Engineer: The target is an SCP domain-containing protein: MNAERGKAGCQALTLNPTLTKAAQAHSEDMAAHQNMSHTGSDGSSPGDRITRAGYTWSSYGENVAYGYGTAEQVMAAWMSSPGHRANILNCGFQEIGVGLAQPGSYWTQDFGTAR

The starting design is a 72-residue minibinder: MPRERAFPKPRRGYYNLLVFDEDGRLVLAAVDKDEESMERLARFFRREFGVRVERVDYETYRRALAEAAARQ

Predicted starting complex, target first:
């Protein structure tokens, strides 16, 4: 992830506990309902969840996936998808939260720029 | 309304991972039946973020989750 950002001229993303709280909760929600979506089971958007976790953002992005057993596999899948790749390579993001939940290996990346 | 499941529940027979920030606070926890997948996840966090990552036994995992819940 950060190696690919470095090749693009971006700074490395820093792991953020608040974004991770939001990402982990969303992964748990997706796994509990066996439903991959950017919309939470309560109707929340990624921005709603990130704000609710306590992150004051100026911008955000989200990648989701399921069914990949390893970090290498899900990263390869996201880098192969133009929309997901665009989030990973967006030099405007500073921070990232990561979530993974079972069953089904539901992954979430929440990207942020603090205001 | 308090969150009931911030981290995956302890499960006997599973491999366990804890990730801590520089203040020693638990940031992420994971469980998986597959040891190689868990090892690759641990390596990912260490490589990407330089954070402290510990693979732990069931009792240590259970205790860490309890302590994190108490620290609110």
């Amino acid at each position: 992830m950060n190696a690919e950002r470095g090749k693009a001229g971006c700074q490395a993303l820093t792991l953020n506990p608040t974004l991770t709280k939001a990402a982990q909760a969303h992964s748990e929600d997706m796994a509990a309902h066996q439903n991959m979506s950017h919309t939470g089971s309560d109707g929340s958007s990624p921005g709603d969840r990130i704000t609710r976790a306590g992150y004051t953002w100026s911008s955000y992005g989200e990648n989701v996936a399921y069914g990949y057993g390893t970090a290498e596999q899900v990263m390869a899948a996201w880098m192969s998808s133009p929309g997901h790749r665009a989030n990973i390579l967006n030099c405007g993001f500073q921070e990232i939260g990561v979530g993974l939940a079972q069953p089904g290996s539901y992954w979430t990346q929440d990207f942020g720029t603090a205001r | 309304m308090p969150r009931e499941r911030a981290f995956p529940k302890p499960r006997r027979g599973y491999y366990n991972l804890l990730v801590f920030d520089e203040d020693g606070r638990l940031v992420l926890a994971a469980v998986d039946k597959d040891e190689e997948s868990m090892e690759r996840l641990a390596r990912f966090f260490r490589r990407e973020f330089g954070v402290r990552v510990e693979r732990v036994d069931y009792e240590t995992y259970r205790r860490a989750l309890a302590e994190a819940a108490a620290r609110q």

Where do they meet?

Analyst: Mainly along the binder's second helix. Its L41, F44, F45 and F49 cover a largely nonpolar target surface that includes L15, A71, I96, V98 and W107. On the binder's second strand, V27 and L28 rest against target T20. The structures are computed, and each change in binding reflects a model's assessment of the interface, not a measurement.

Engineer: Will the target be bound less tightly after L28R/F49Q?

Analyst: Yes, far less tightly, the model predicts. Binder L28 touches target T20, and binder F49 lies against target M1, T14, L15 and I96. With both made polar, the binder cannot be placed reliably. Lost hydrophobic contact is a likely cause, though neither edit can be singled out.

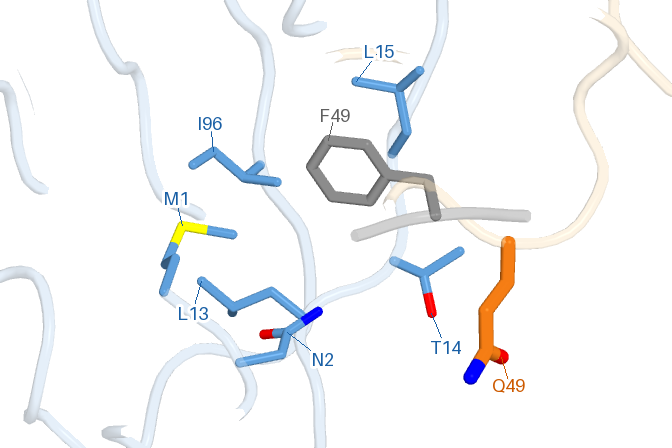
F49Q overlaid on the earlier pose, with the old side chain gray, the new one orange, and target residues including M1, L15 and I96 blue. Each close-up shows one of several predicted models, with close polar atoms joined by dashes; some don't hold up in repeat predictions, and the text doesn't count them.

Engineer: With A6L, is binding tightened or loosened?

Analyst: Seemingly neither, as modelled. Binder A6, in the first helix, has no stable contact. Leucine reaches target K21 without evident benefit, so the starting design remains the parent sequence.

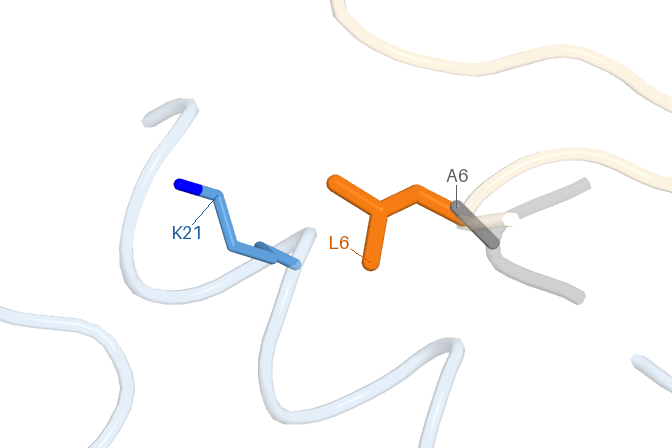
A6L beside target K21.

Engineer: Evaluate the effect of F45N/F49G on affinity.

Analyst: Predicted affinity decreases sharply. Binder F45 covers target L15 and V98, one helical turn from binder F49, and without the two rings no reliable pose emerges. The pair probably strips away nonpolar packing, and glycine may also weaken the helix.

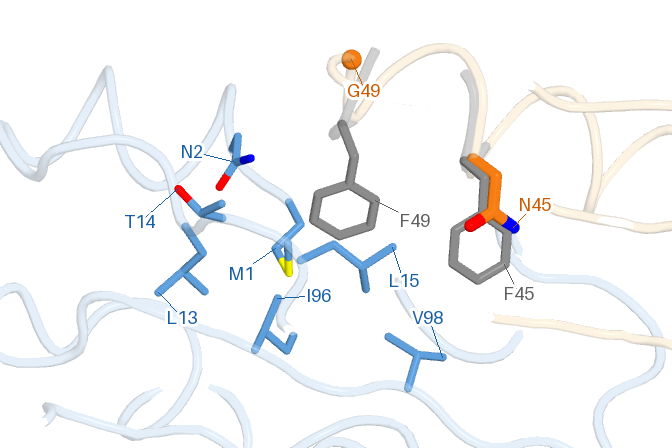
F45N/F49G overlaid on the earlier pose, near target M1, L15, I96 and V98.

Engineer: Is the F49Y variant a stronger binder than the parent sequence, or a weaker one?

Analyst: A much weaker one, by prediction, with no dependable placement. Tyrosine adds only a hydroxyl, which suggests that the space around target M1, L15 and I96 is too tight or too nonpolar to accept it.

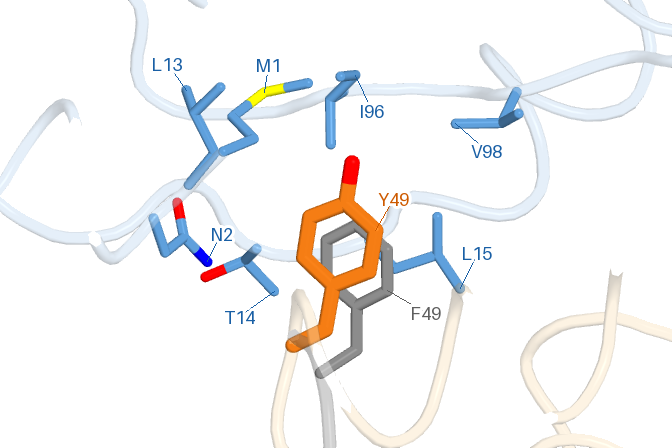
F49Y among target M1, L13, L15, I96 and V98.

Engineer: Will binding be less tight after R40F/E48S?

Analyst: Yes, it is predicted to be less tight. In the second helix, binder R40 forms a salt bridge with target E72, while binder E48 hydrogen-bonds to the backbone of target M1 and N2. The variant's pose is uncertain. Serine may be too short to replace glutamate, but this round cannot separate the edits.

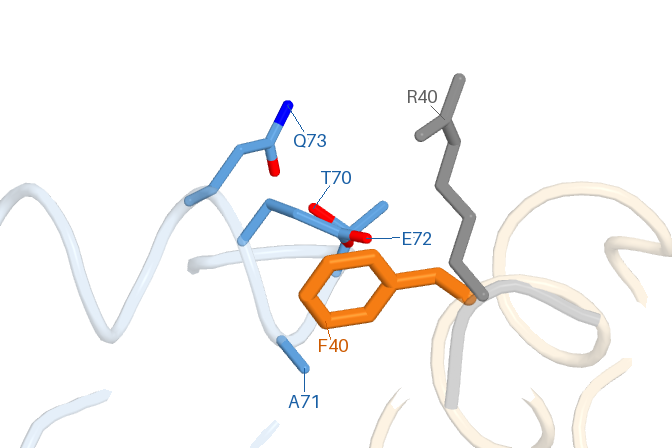
R40F overlaid on the earlier pose, near target T70, A71 and E72.

Engineer: Does R3V tighten or loosen binding?

Analyst: It loosens it greatly, by the look of the prediction. Binder R3, in the first helix, sits near the like charge of target R52, yet valine leaves the binder without a convincing pose. The contacts don't explain this.

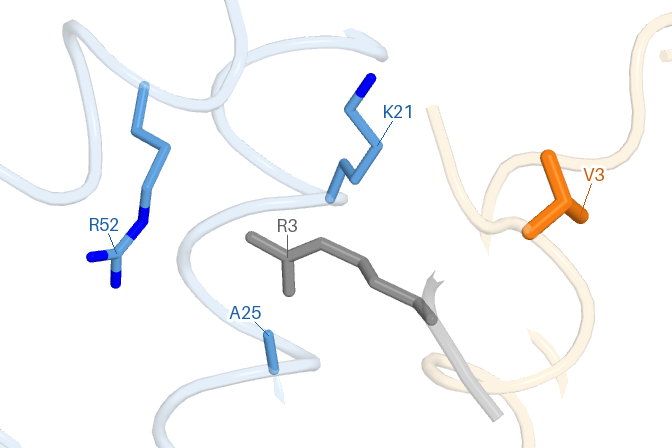
R3V overlaid on the earlier pose, near target K21, A25 and R52.

Engineer: How does D32E affect affinity?

Analyst: Computed affinity increases. Binder D32, on the second strand, only grazes target G69 and Q102. Glutamate hydrogen-bonds to that glutamine, plausibly because its extra methylene supplies the reach. Binder L28 also gains contact with target V98, while binder F49 loses target T14. D32E joins the parent sequence.

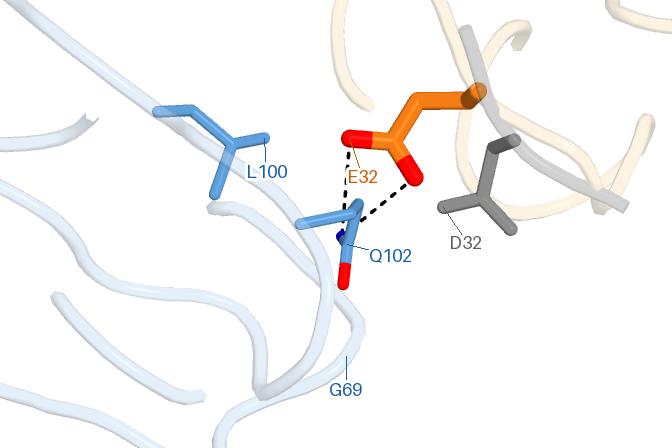
D32E with target G69, L100 and Q102.

Engineer: Which describes S37E on this new parent sequence, stronger or weaker?

Analyst: Neither; it is expected to bind equivalently. Binder S37, in the second helix, hydrogen-bonds to the backbone of target G69. Glutamate simply rests against that glycine, and binder R5 gains a salt bridge with target E28. These changes may offset each other, and serine stays.

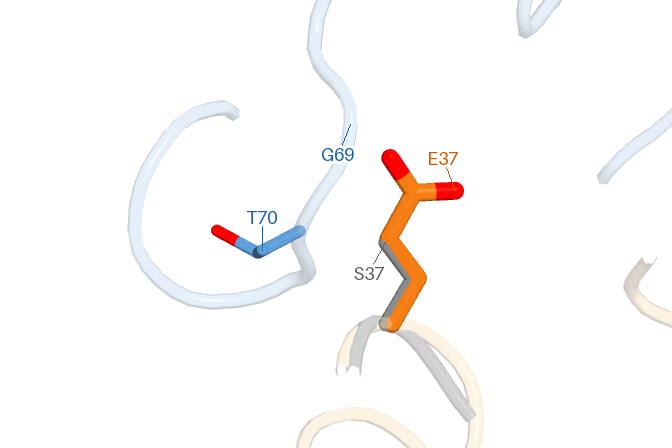
S37E beside target G69 and T70.

Engineer: Will the target be held less tightly after R12E?

Analyst: No, about equally tightly in the model. The pose shifts, but neither side chain at this binder loop position makes a lasting contact, which may be why reversing the charge matters little. The edit is dropped.

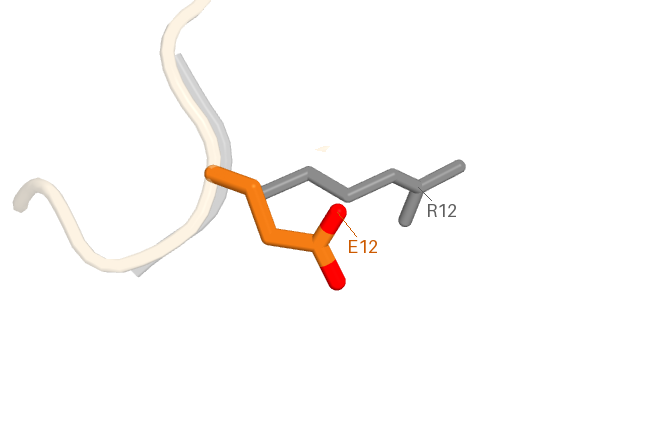
R12E with the old binder overlaid on the new pose and no target residue near enough to draw.

Engineer: With R40D, is binding tightened or loosened?

Analyst: Seemingly neither, by prediction. Aspartate gives up the salt bridge and puts a like charge near target E72, but keeps touching target T70 and hydrogen-bonds to the backbone of target A71. That salt bridge therefore looks dispensable. The parent sequence is unchanged.

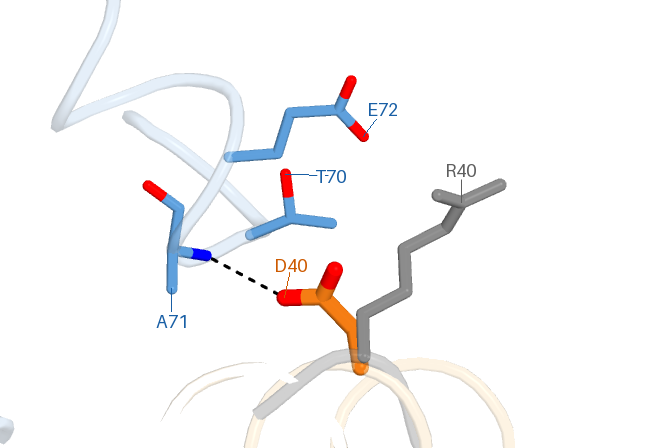
R40D with target T70, A71 and E72.

Engineer: Evaluate K33E/A42I.

Analyst: Predicted affinity decreases. Binder positions 33, in a loop, and 42, in the second helix, have no persistent target contact before or after. However, binder E32 loses its hydrogen bond to target Q102, suggesting an indirect effect.

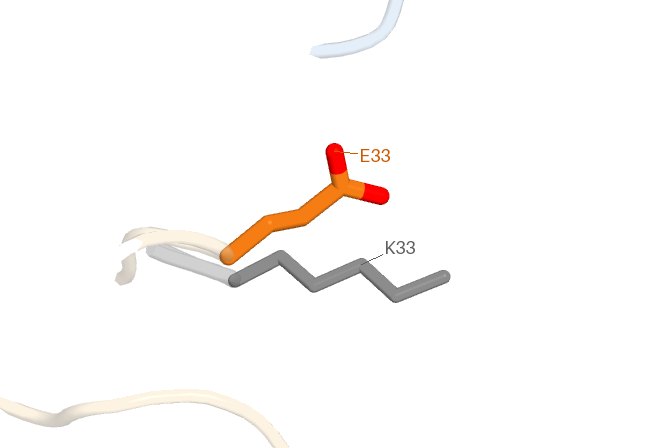
K33E, with no target residue near enough to draw.

Engineer: Does K33E/S37E make a stronger binder or a weaker one?

Analyst: Neither; modelled binding is about the same, and the pair is not kept. Binder E33 makes no stable contact, and position 37 again trades its hydrogen bond for packing against target G69. Since K33E is tolerated here, A42I is the likelier cause of the previous round's loss.

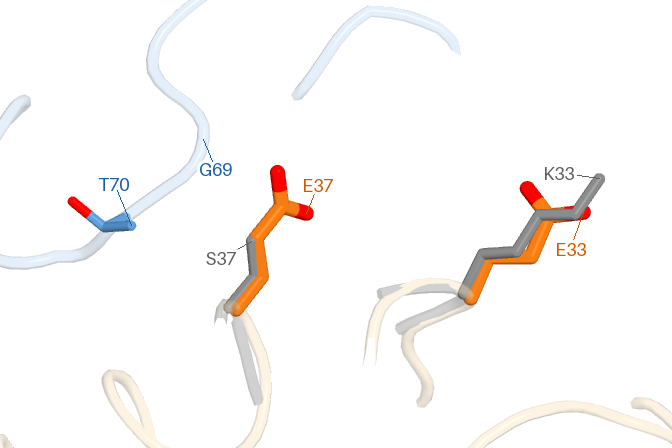
K33E/S37E, with target G69 and T70.

Engineer: Will the target be bound less tightly after V27W?

Analyst: Yes, far less tightly, as computed. In the parent sequence, V27 on the second strand fits against target L15 and P17. Tryptophan yields no trustworthy pose, probably because its large ring system cannot fit there.

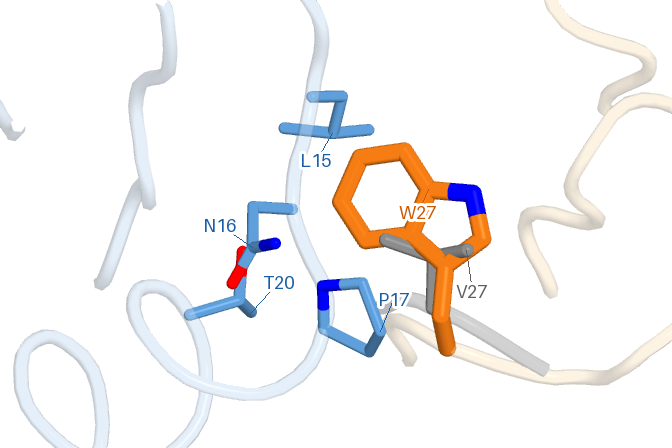
V27W overlaid on the earlier pose, near target L15, P17 and T20.

Engineer: Does M1I/R25L tighten or loosen binding?

Analyst: It loosens it greatly, going by the model. Binder loop residues M1 and R25 touch target R52 and P17 respectively, and neither replacement keeps a contact. The pose shifts: binder L26 takes up target P17, and binder D34 and S37 engage target Q102. Meanwhile binder P8, L28 and E32 lose their links to target Q24, V98 and Q102 respectively. The losses apparently outweigh the gains, though either edit could be responsible.

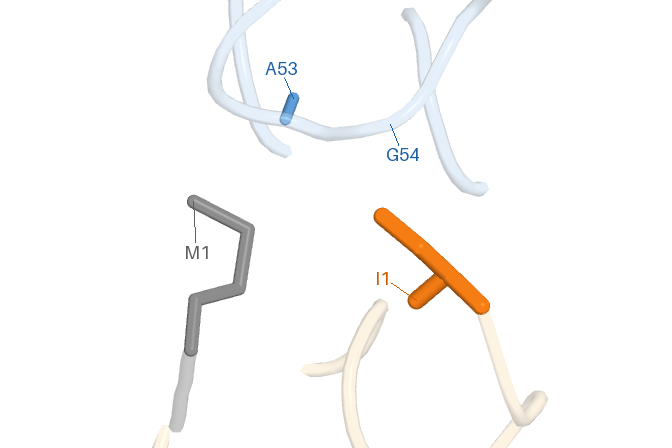
M1I near target A53 and G54, with the old binder overlaid on the new pose.

Engineer: What does R43E do to affinity?

Analyst: It has no discernible effect on predicted affinity. Binder R43, in the second helix, forms a salt bridge with target E72, whereas glutamate finds no steady partner. New packing of binder E32 against target L100 and binder F49 against target T14 may compensate. Arginine stays.

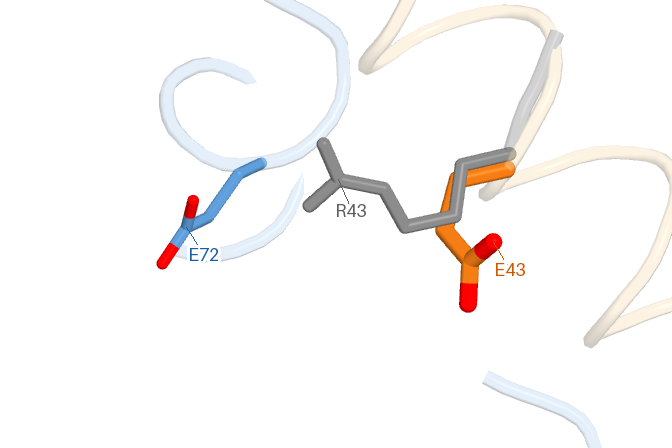
R43E with target E72.

Engineer: Is the M1S/R40L variant stronger or weaker than the parent sequence?

Analyst: A much stronger binder, by prediction. Binder S1 lacks methionine's contact with target R52. Binder L40 gives up the salt bridge to target E72 and nestles against target G69, T70, L100 and W107, plausibly extending the hydrophobic interface, though neither edit appears alone.

The pose also shifts. Binder R3 and A6 meet target P17, and that arginine forms a salt bridge with target E95. Binder P8 leaves target Q24, and binder V27 leaves target L15 and P17. Both edits are kept.

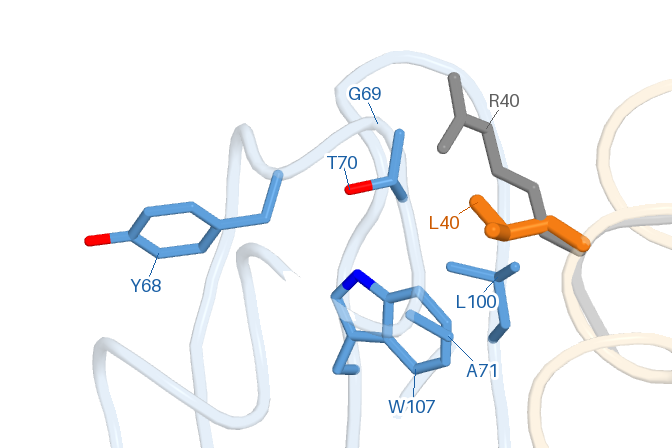
R40L among target G69, T70, L100 and W107, with the old binder overlaid on the new pose.

Engineer: Which design is best overall?

Analyst: M1S/D32E/R40L, which has a confidently modelled interface and is predicted to bind far better than the start: SPRERAFPKPRRGYYNLLVFDEDGRLVLAAVEKDEESMELLARFFRREFGVRVERVDYETYRRALAEAAARQ

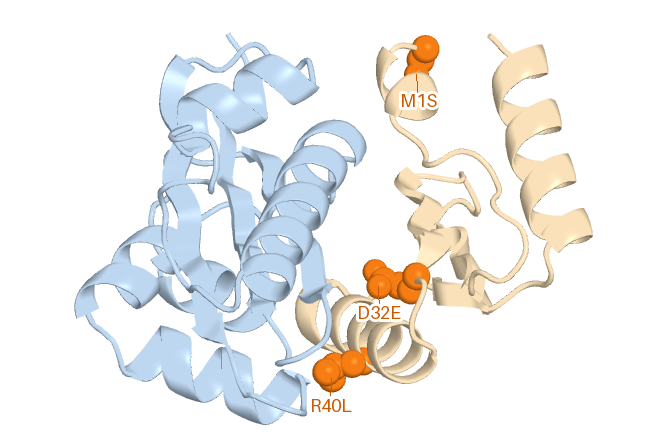
The final complex, with the target pale blue, the binder pale orange, and the M1S/D32E/R40L side chains as orange spheres.

Engineer: What does this target want from a binder?

Analyst: The predictions favor a helix with a broad hydrophobic face. Binder L40 and L41 cover target L100, binder F44 sits among target V74, M75, W78 and W107, and binder F45 and F49 share target L15 and V98.

Around that face they favor polar partners: binder E48 at the backbone of target M1, binder R3 at target E95, and a hydrogen bond to target Q102. Binder E32 supplies that bond when introduced, but binder S37 does so in the final pose. Individual salt bridges to target E72 appear replaceable.

On the binder, the predictions argue against even a hydroxyl on F49, removing both F45 and F49, tryptophan at position 27, or valine in place of R3.